The target is a capsular polysaccharide biosynthesis protein from Levilactobacillus.

Target sequence: MEKQRRLLIEITKTLCGLPDSQGYLDGAPQPAVVTRLRQYQAAGYQVVLFTSRQMQTSDGNLERLNRYTARNTMKWLRRHQVPYDRLLFGKPWAGQGDYDIDDRVLHPGEFLQKTPAELLQLVAQRRQAVGAAW

Starting minibinder sequence: MKTLREQILELVKKAKSQEEFKRLFREFLKEHGLPPPDNVKVVFEVTPGKTPEELNAIIEMKYGKKQFHFYPNKGPQPNEPPFLR

Co-folded model of the target and the binder:
């Protein structure tokens, strides 16, 4: 069965600003990003939100931390009517000097400024450049 | 008698960190004569339409160029490694 296209997007530093010292999201999401999510969802993309937030403080259990984070995140998403189809937790936090390397990773600015067709072309061009070196 | 799936779920519930989970899971696989992955991690998903208290674990594993997802909270799924299904 042909798989639906997905938009896999981070909540913190992309959809909203940095969480507070306790990991809570403060304030509203970026309106331009929310609008873009609705447009992609209407165009048939599955919107998958994920986050590495909750690793601020731990009483020692991954499942419990992610459950606590899920409760708070879902409240925030509902309050601000953020569209999504799936919600994932527990992705490792990227600190200073950490990079995500992949041929299909986009910067938030690229996501906001380019159409889906332009993004597909951009990814294809990047993959061709890497393939020419290997 | 607990299944491999039930035992793996217990590891997920026991782990205090991503690194501890990776260690416990690799030891578990070794103890059962199963091949170790090149990479492994656990993430959690809220089941659509359910409360946040009903989190599902997803264990992501890489073997060479192949990537598998194992769902210890669920019954067998097509994208799981055959030796864990």
């Amino acid at each position: 069965m042909e798989k639906q296209r997905r938009l896999l997007i981070e909540i913190t530093k992309t959809l909203c600003g940095l969480p507070d010292s306790q990991g809570y999201l403060d304030g509203a999401p970026q309106p331009a990003v929310v609008t873009r999510l609705r447009q992609y969802q209407a165009a048939g993309y599955q919107v998958v939100l994920f986050t590495s937030r909750q690793m601020q403080t731990s009483d020692g259990n991954l499942e419990r931390l992610n459950r606590y984070t899920a409760r708070n995140t879902m409240k925030w998403l509902r309050r601000h009517q953020v569209p999504y189809d799936r919600l994932l937790f527990g992705k490792p936090w990227a600190g200073q000097g950490d990079y995500d390397i992949d041929d299909r990773v986009l910067h938030p600015g690229e996501f906001l400024q380019k159409t889906p067709a332009e993004l597909l072309q951009l990814v294809a061009q990047r993959r061709q450049a890497v393939g020419a070196a290997w | 008698m607990k299944t491999l799936r039930e035992q793996i779920l217990e590891l997920v519930k026991k782990a205090k960190s991503q690194e501890e989970f990776k260690r416990l899971f690799r030891e578990f696989l070794k103890e059962h004569g199963l091949p170790p992955p090149d990479n492994v991690k656990v993430v959690f998903e809220v089941t659509p339409g359910k409360t946040p208290e009903e989190l599902n674990a997803i264990i992501e594993m890489k073997y060479g160029k192949k990537q598998f997802h194992f769902y210890p909270n669920k019954g067998p799924q097509p994208n799981e490694p055959p030796f864990l299904r």

Every structure and binding outcome here is a computed prediction, not a measurement.

## Mutant 1: position 15

Binder Ala15, in a loop, shares a backbone hydrogen bond with target Leu62. What comes of changing alanine 15 to valine?

Prediction: The mutant scores about level with the starting design, which remains the parent sequence, the one that receives further substitutions. Val15 keeps the hydrogen bond and adds packing against Leu62, with no evident benefit.

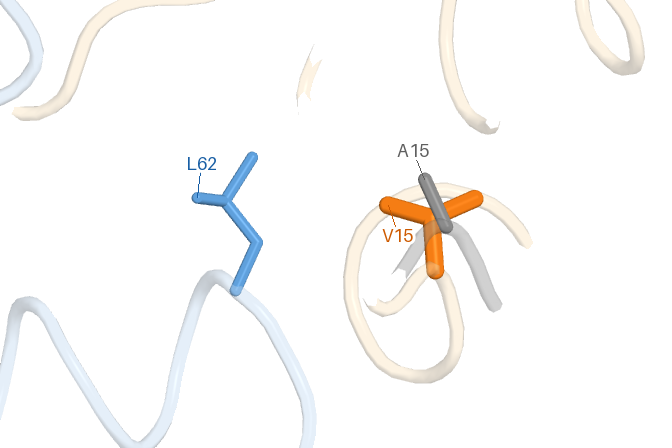
Alanine 15 to valine beside target Leu62, with the old side chain gray, the new one orange and the target blue. In every panel, a dashed line is a polar contact in that particular model; only those that persist from model to model count as bonds in the text.

## Mutant 2: positions 51 and 62

Neither binder Thr51, in a loop, nor binder Lys62, in the second strand, has a lasting target contact. What follows from threonine 51 to aspartate with lysine 62 to methionine?

Prediction: The modelled interaction gets weaker, and the parent sequence stays. No reliable pose emerges, and the earlier contacts do not explain the loss.

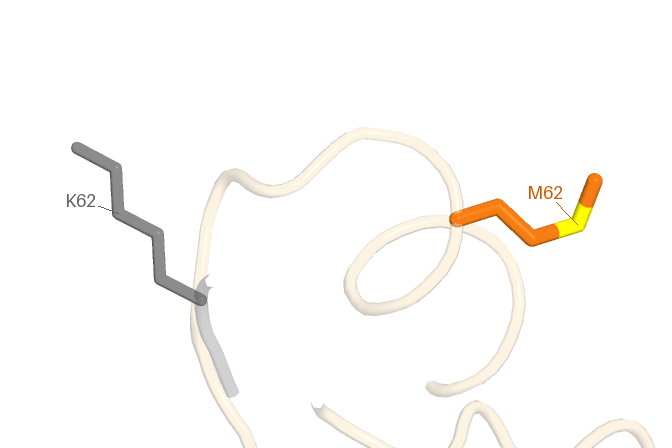
Lysine 62 to methionine, laid onto the parent's pose, with no target residue close enough to draw.

## Mutant 3: positions 52 and 58

Binder loop residue Pro52 rests on Ala70, Arg71 and Met74 of a target helix, while second-strand Ile58 grazes target Arg86 and Leu88. How does proline 52 to tryptophan fare alongside isoleucine 58 to aspartate?

Prediction: This mutant is predicted to bind more weakly and is dropped. Its placement is uncertain. Tryptophan may crowd the helix, or aspartate may unsettle the binder's strand.

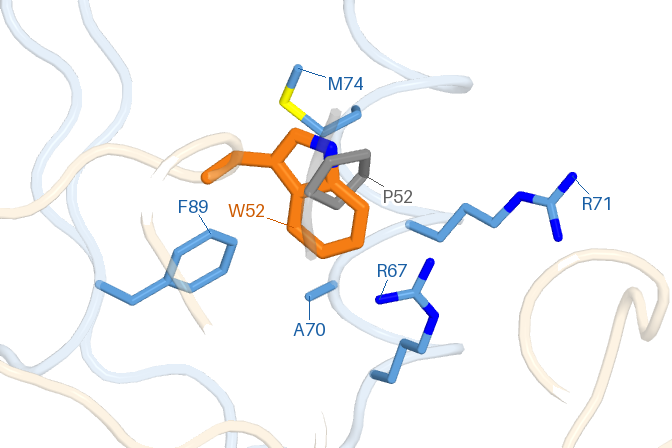
Proline 52 to tryptophan near target Arg67, Ala70, Arg71, Met74 and Phe89.

## Mutant 4: positions 41 and 44

In the binder's first strand, Lys41 has no regular partner. Phe44 lies against target Leu62, Glu63 and Asn66 and pairs backbones with Phe89. What do lysine 41 to arginine and phenylalanine 44 to histidine do?

Prediction: The mutant scores above the parent sequence and replaces it. Arg41 meets target Pro92, and His44 touches target Leu62 and Leu65 while keeping the Phe89 bond. Backbone bonds from binder Lys13 and Ala15 give way to bonds from Lys16 to target Leu62 and Glu63. A smaller, more polar ring may suit this partly polar site, though either substitution could be responsible.

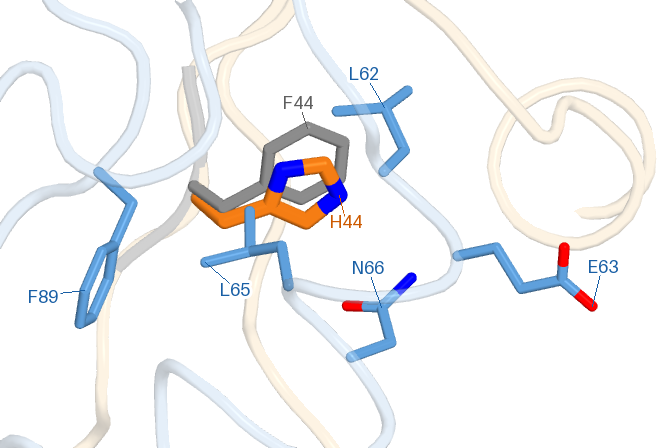
Phenylalanine 44 to histidine among target Leu62, Glu63, Leu65, Asn66 and Phe89.

## Mutant 5: position 46

Binder Val46, in the first strand, nestles against target Met74, Leu87 and Phe89, with a backbone bond to Leu87. What is the effect of valine 46 to serine?

Prediction: The substitution is predicted to strengthen binding and is kept. Ser46 retains the Met74 contact and the Leu87 bond. The binder shifts, trading its Lys16 backbone bonds for the earlier ones from Lys13 and Ala15. The smaller side chain may let the whole interface settle better.

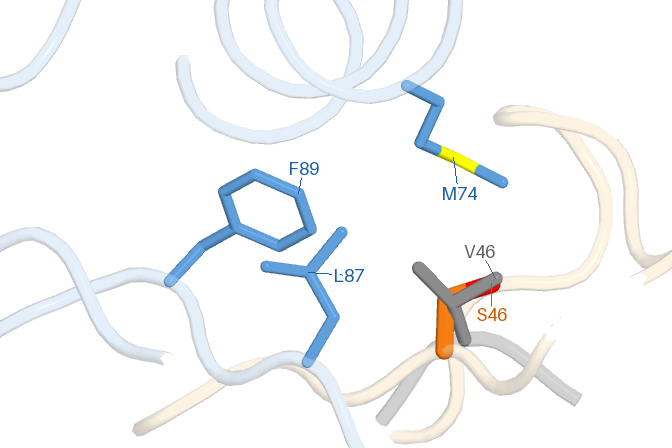
Valine 46 to serine beside target Met74, Leu87 and Phe89.

## Mutant 6: position 79

Binder Asn79, in a loop, only brushes target Met1. Does asparagine 79 to glutamate make a difference?

Prediction: The modelled interaction is essentially unchanged, so the parent sequence stands. Glu79 finds no lasting partner, suggesting that this position is peripheral.

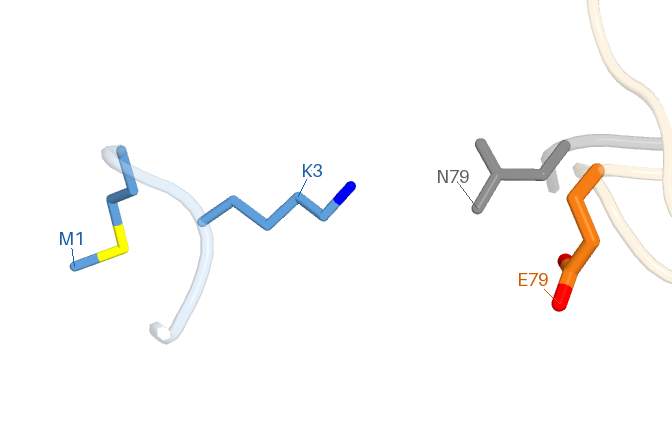
Asparagine 79 to glutamate near target Met1 and Lys3.

## Mutant 7: positions 15 and 60

Binder Ala15 bonds to the backbone of target Leu62, and second-strand Glu60 leans on target Pro92. What happens when alanine 15 to valine accompanies glutamate 60 to leucine?

Prediction: The mutant is predicted to bind more tightly, and both substitutions carry forward. Val15 keeps the bond and adds packing against Leu62, while Leu60 has no consistent target contact. Valine alone made little difference earlier, so removing the charge at 60 may matter, but the parent sequence has also changed since then.

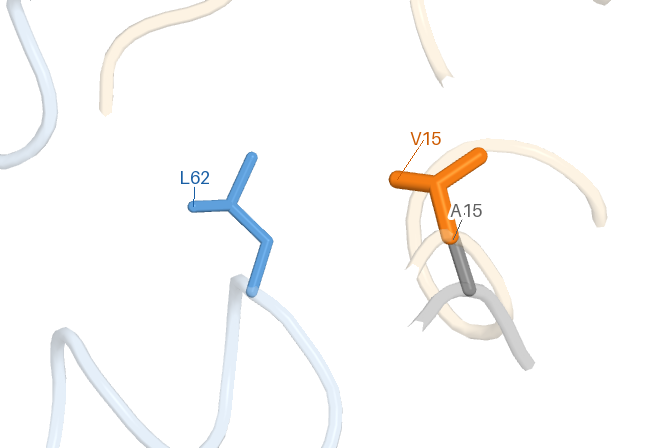
Alanine 15 to valine next to target Leu62.

## Mutant 8: positions 18 and 55

Gln18, in the binder's second helix, skims target Leu62. Binder loop residue Leu55 fits against target Asn66, Arg67, Ala70 and Phe89. What results from glutamine 18 to tryptophan with leucine 55 to aspartate?

Prediction: The mutant scores far below the parent sequence and is discarded. It has no dependable pose. Putting a charge where leucine covered Ala70 and Phe89 is a plausible cause, although the bulky tryptophan may contribute.

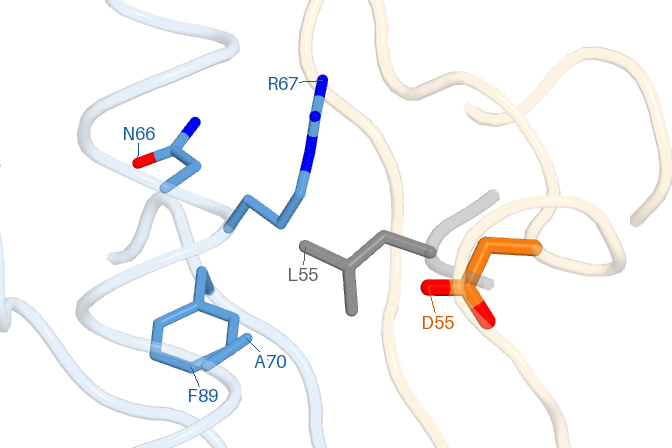
Leucine 55 to aspartate among target Asn66, Arg67, Ala70 and Phe89.

## Mutant 9: position 39

Binder Asn39, in the first strand, makes no sustained target contact. How does asparagine 39 to glutamate fare?

Prediction: The substitution is predicted to weaken binding and is not kept. Glu39 also lacks a partner. Binder Arg41 gains a hydrogen bond to target Gly90, but binder Lys13 loses its salt bridge to target Glu63, and Val15 its packing against target Leu62. The effect therefore seems indirect.

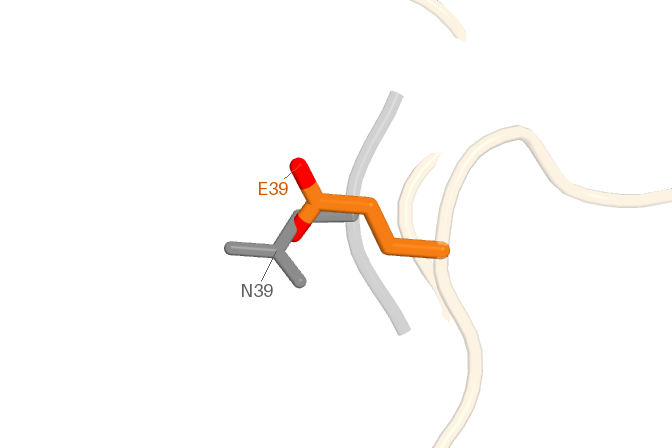
Asparagine 39 to glutamate, with no target residue near enough to show.

## Mutant 10: positions 15 and 58

Binder Val15 holds target Leu62 through packing and a backbone bond, while Ile58 lightly touches target Arg86 and Leu88. What do valine 15 to histidine and isoleucine 58 to glutamine bring?

Prediction: The modelled interaction gets much weaker, leaving the parent sequence in place. The binder cannot be positioned with confidence. Histidine may be too large beside Leu62, or the second strand may need a hydrophobic residue at 58, which would also fit mutant 3.

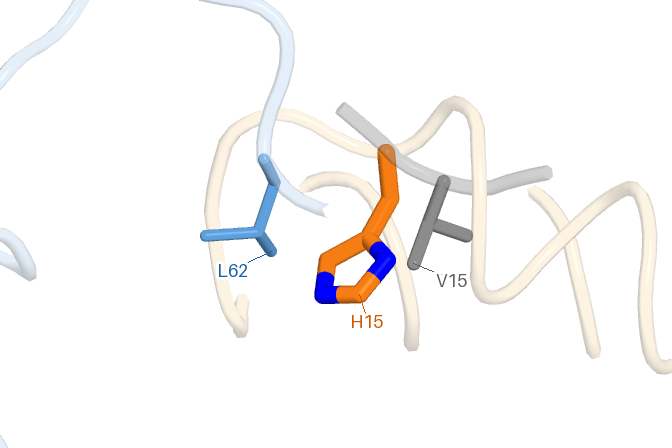
Valine 15 to histidine beside target Leu62.

## Mutant 11: positions 13 and 46

Lys13, in the binder's first helix, bonds through its backbone to target Asn61 and forms a salt bridge with Glu63. Binder Ser46 touches target Met74 and bonds to Leu87. What follows from lysine 13 to valine with serine 46 to glycine?

Prediction: This mutant is predicted to bind far more weakly and is set aside. Its pose is unresolved. Valine cannot form the salt bridge, and glycine may loosen the first strand, so either could be the cause.

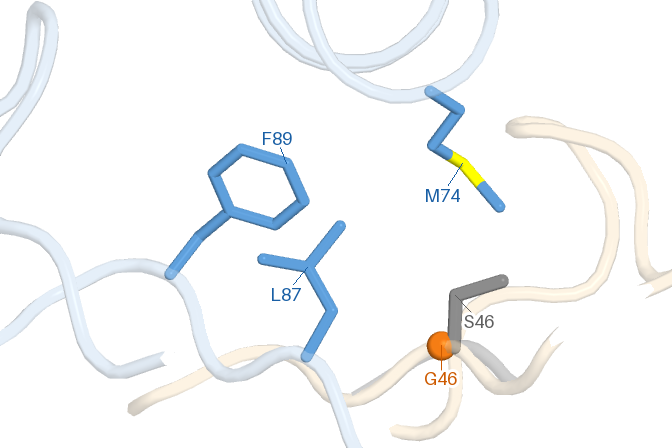
Serine 46 to glycine near target Met74, Leu87 and Phe89.

## Mutant 12: positions 41 and 46

Binder Arg41 grazes target Lys91 and Pro92, and Ser46 meets target Met74 and Leu87. What if arginine 41 to proline is paired with serine 46 to glycine?

Prediction: The pair is predicted to weaken binding greatly, and neither substitution is kept. No trustworthy pose results. Proline lacks a backbone hydrogen bond donor and glycine is very flexible, so either could disrupt the strand that pairs with the target.

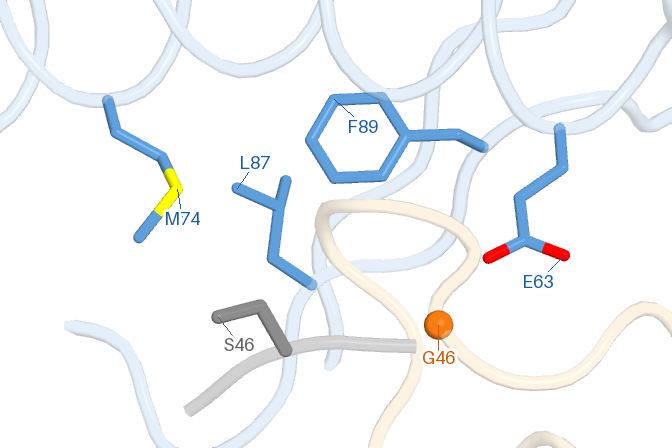
Serine 46 to glycine, laid onto the parent's pose, with target Glu63, Met74, Leu87 and Phe89.

## Mutant 13: positions 46 and 48

Binder Ser46 contacts target Met74 and Leu87, and Pro48, in the following loop, sits against target Tyr84 and Asp85. How do serine 46 to alanine and proline 48 to alanine perform?

Prediction: The mutant scores far below the parent sequence, which is retained. Both alanines keep those partners, but contacts shift elsewhere. Binder Val43 gains target Phe50, for example, while the binder loses its Lys13 salt bridge and some packing by Val15 and Pro52. Losing serine's hydroxyl or proline's rigidity may alter how the binder sits.

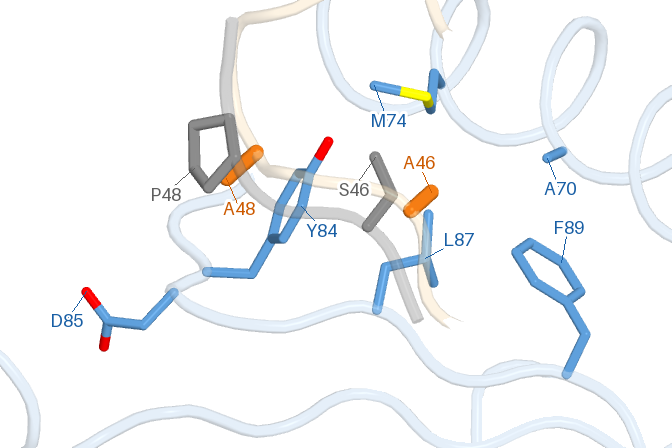
Serine 46 to alanine and proline 48 to alanine, with target Ala70, Met74, Tyr84, Asp85, Leu87 and Phe89.

## Mutant 14: position 41

Binder Arg41 makes only glancing contact with target Lys91 and Pro92. What does arginine 41 to lysine, a return to the starting residue, do?

Prediction: The modelled interaction gets stronger, and this becomes the parent sequence. Lys41 hydrogen bonds to the backbone of target Lys91 and lies against Trp93, so its slimmer side chain probably fits better. This hints that histidine drove the gain in mutant 4, though the background differs.

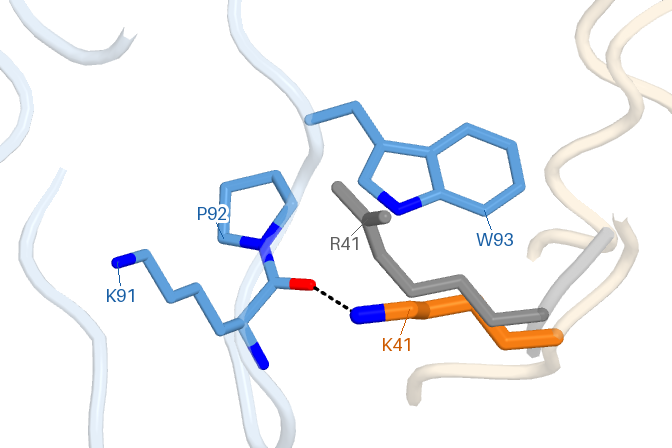
Arginine 41 to lysine beside target Lys91, Pro92 and Trp93.

## Mutant 15: positions 36 and 69

Binder Pro36, in a loop, and His69, in the third strand, lack persistent target contacts. What comes of proline 36 to isoleucine with histidine 69 to glutamate?

Prediction: The mutant scores above the parent sequence, and both substitutions are adopted. Ile36 has no regular partner, while Glu69 just reaches target Arg6 and Arg86. Attraction to these arginines may help, but the two substitutions cannot be separated.

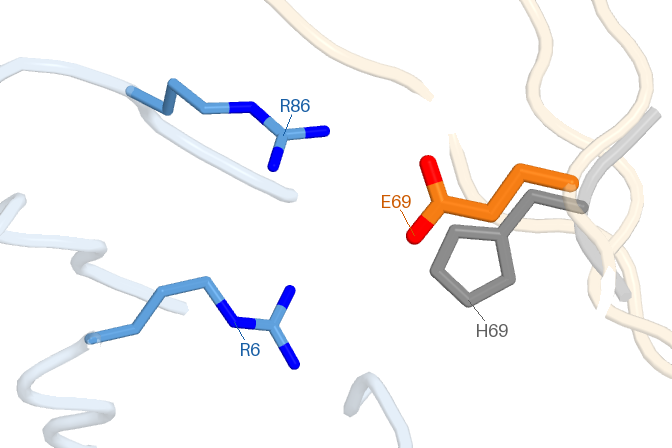
Histidine 69 to glutamate near target Arg6 and Arg86.

## Mutant 16: position 45

Binder Glu45, in the first strand, forms a salt bridge with target Arg86 and rests on Leu88. What is the effect of glutamate 45 to arginine?

Prediction: The mutant is predicted to bind much more weakly and is dropped. No reliable placement is found. Reversing the charge probably turns attraction to Arg86 into repulsion.

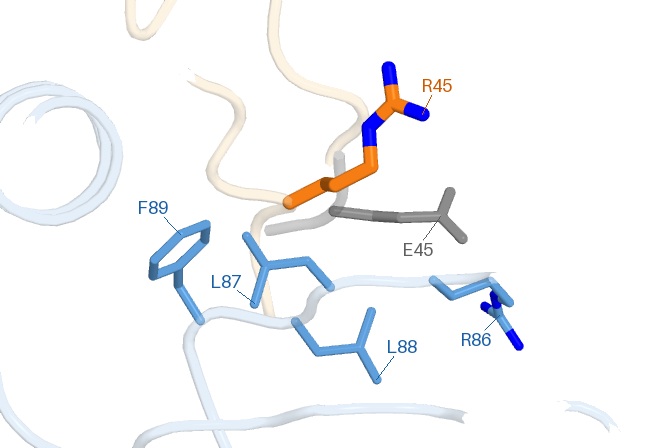
Glutamate 45 to arginine, laid onto the parent's pose, with target Arg86, Leu87, Leu88 and Phe89.

## The resulting design

Mutant 15 is the best overall and scores far above the start, with a confidently predicted interface. It differs from the starting binder by Val15, Ile36, His44, Ser46, Leu60 and Glu69.

Final sequence: MKTLREQILELVKKVKSQEEFKRLFREFLKEHGLPIPDNVKVVHESTPGKTPEELNAIILMKYGKKQFEFYPNKGPQPNEPPFLR

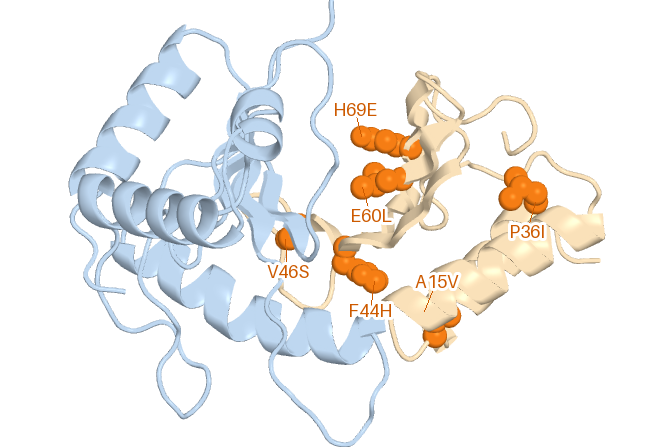
The final complex, with the target pale blue, the binder pale orange and side chains that differ from the start as orange spheres.

## What this target wants

The predictions favor a binder strand whose backbone pairs with target Phe89 and Leu87 through positions 44 and 46. Along it, they prefer lysine at 41 against target Trp93, glutamate at 45 opposite target Arg86, and a small serine at 46. Histidine at 44, never tested alone, hydrogen bonds to target Asn66 in the final model.

Around the strand, the favored binder sets nonpolar side chains against the target: Val15 on Leu62, Pro48 on Tyr84, Pro52 and Leu55 on the helix around Ala70, and Leu60 on Pro92 and Trp93. Complementary charges flank them, with binder Lys13 meeting target Glu63 and binder Glu53 meeting target Arg71.

Among single substitutions in the binder, the predictions disfavor glutamate at 39 and, strongly, arginine at 45. Paired substitutions give less certain warnings against proline or glycine in the pairing strand, alanines at 46 and 48, polar residues at 55 or 58, bulky rings at 15, 18 or 52, and loss of the positive charge at 13.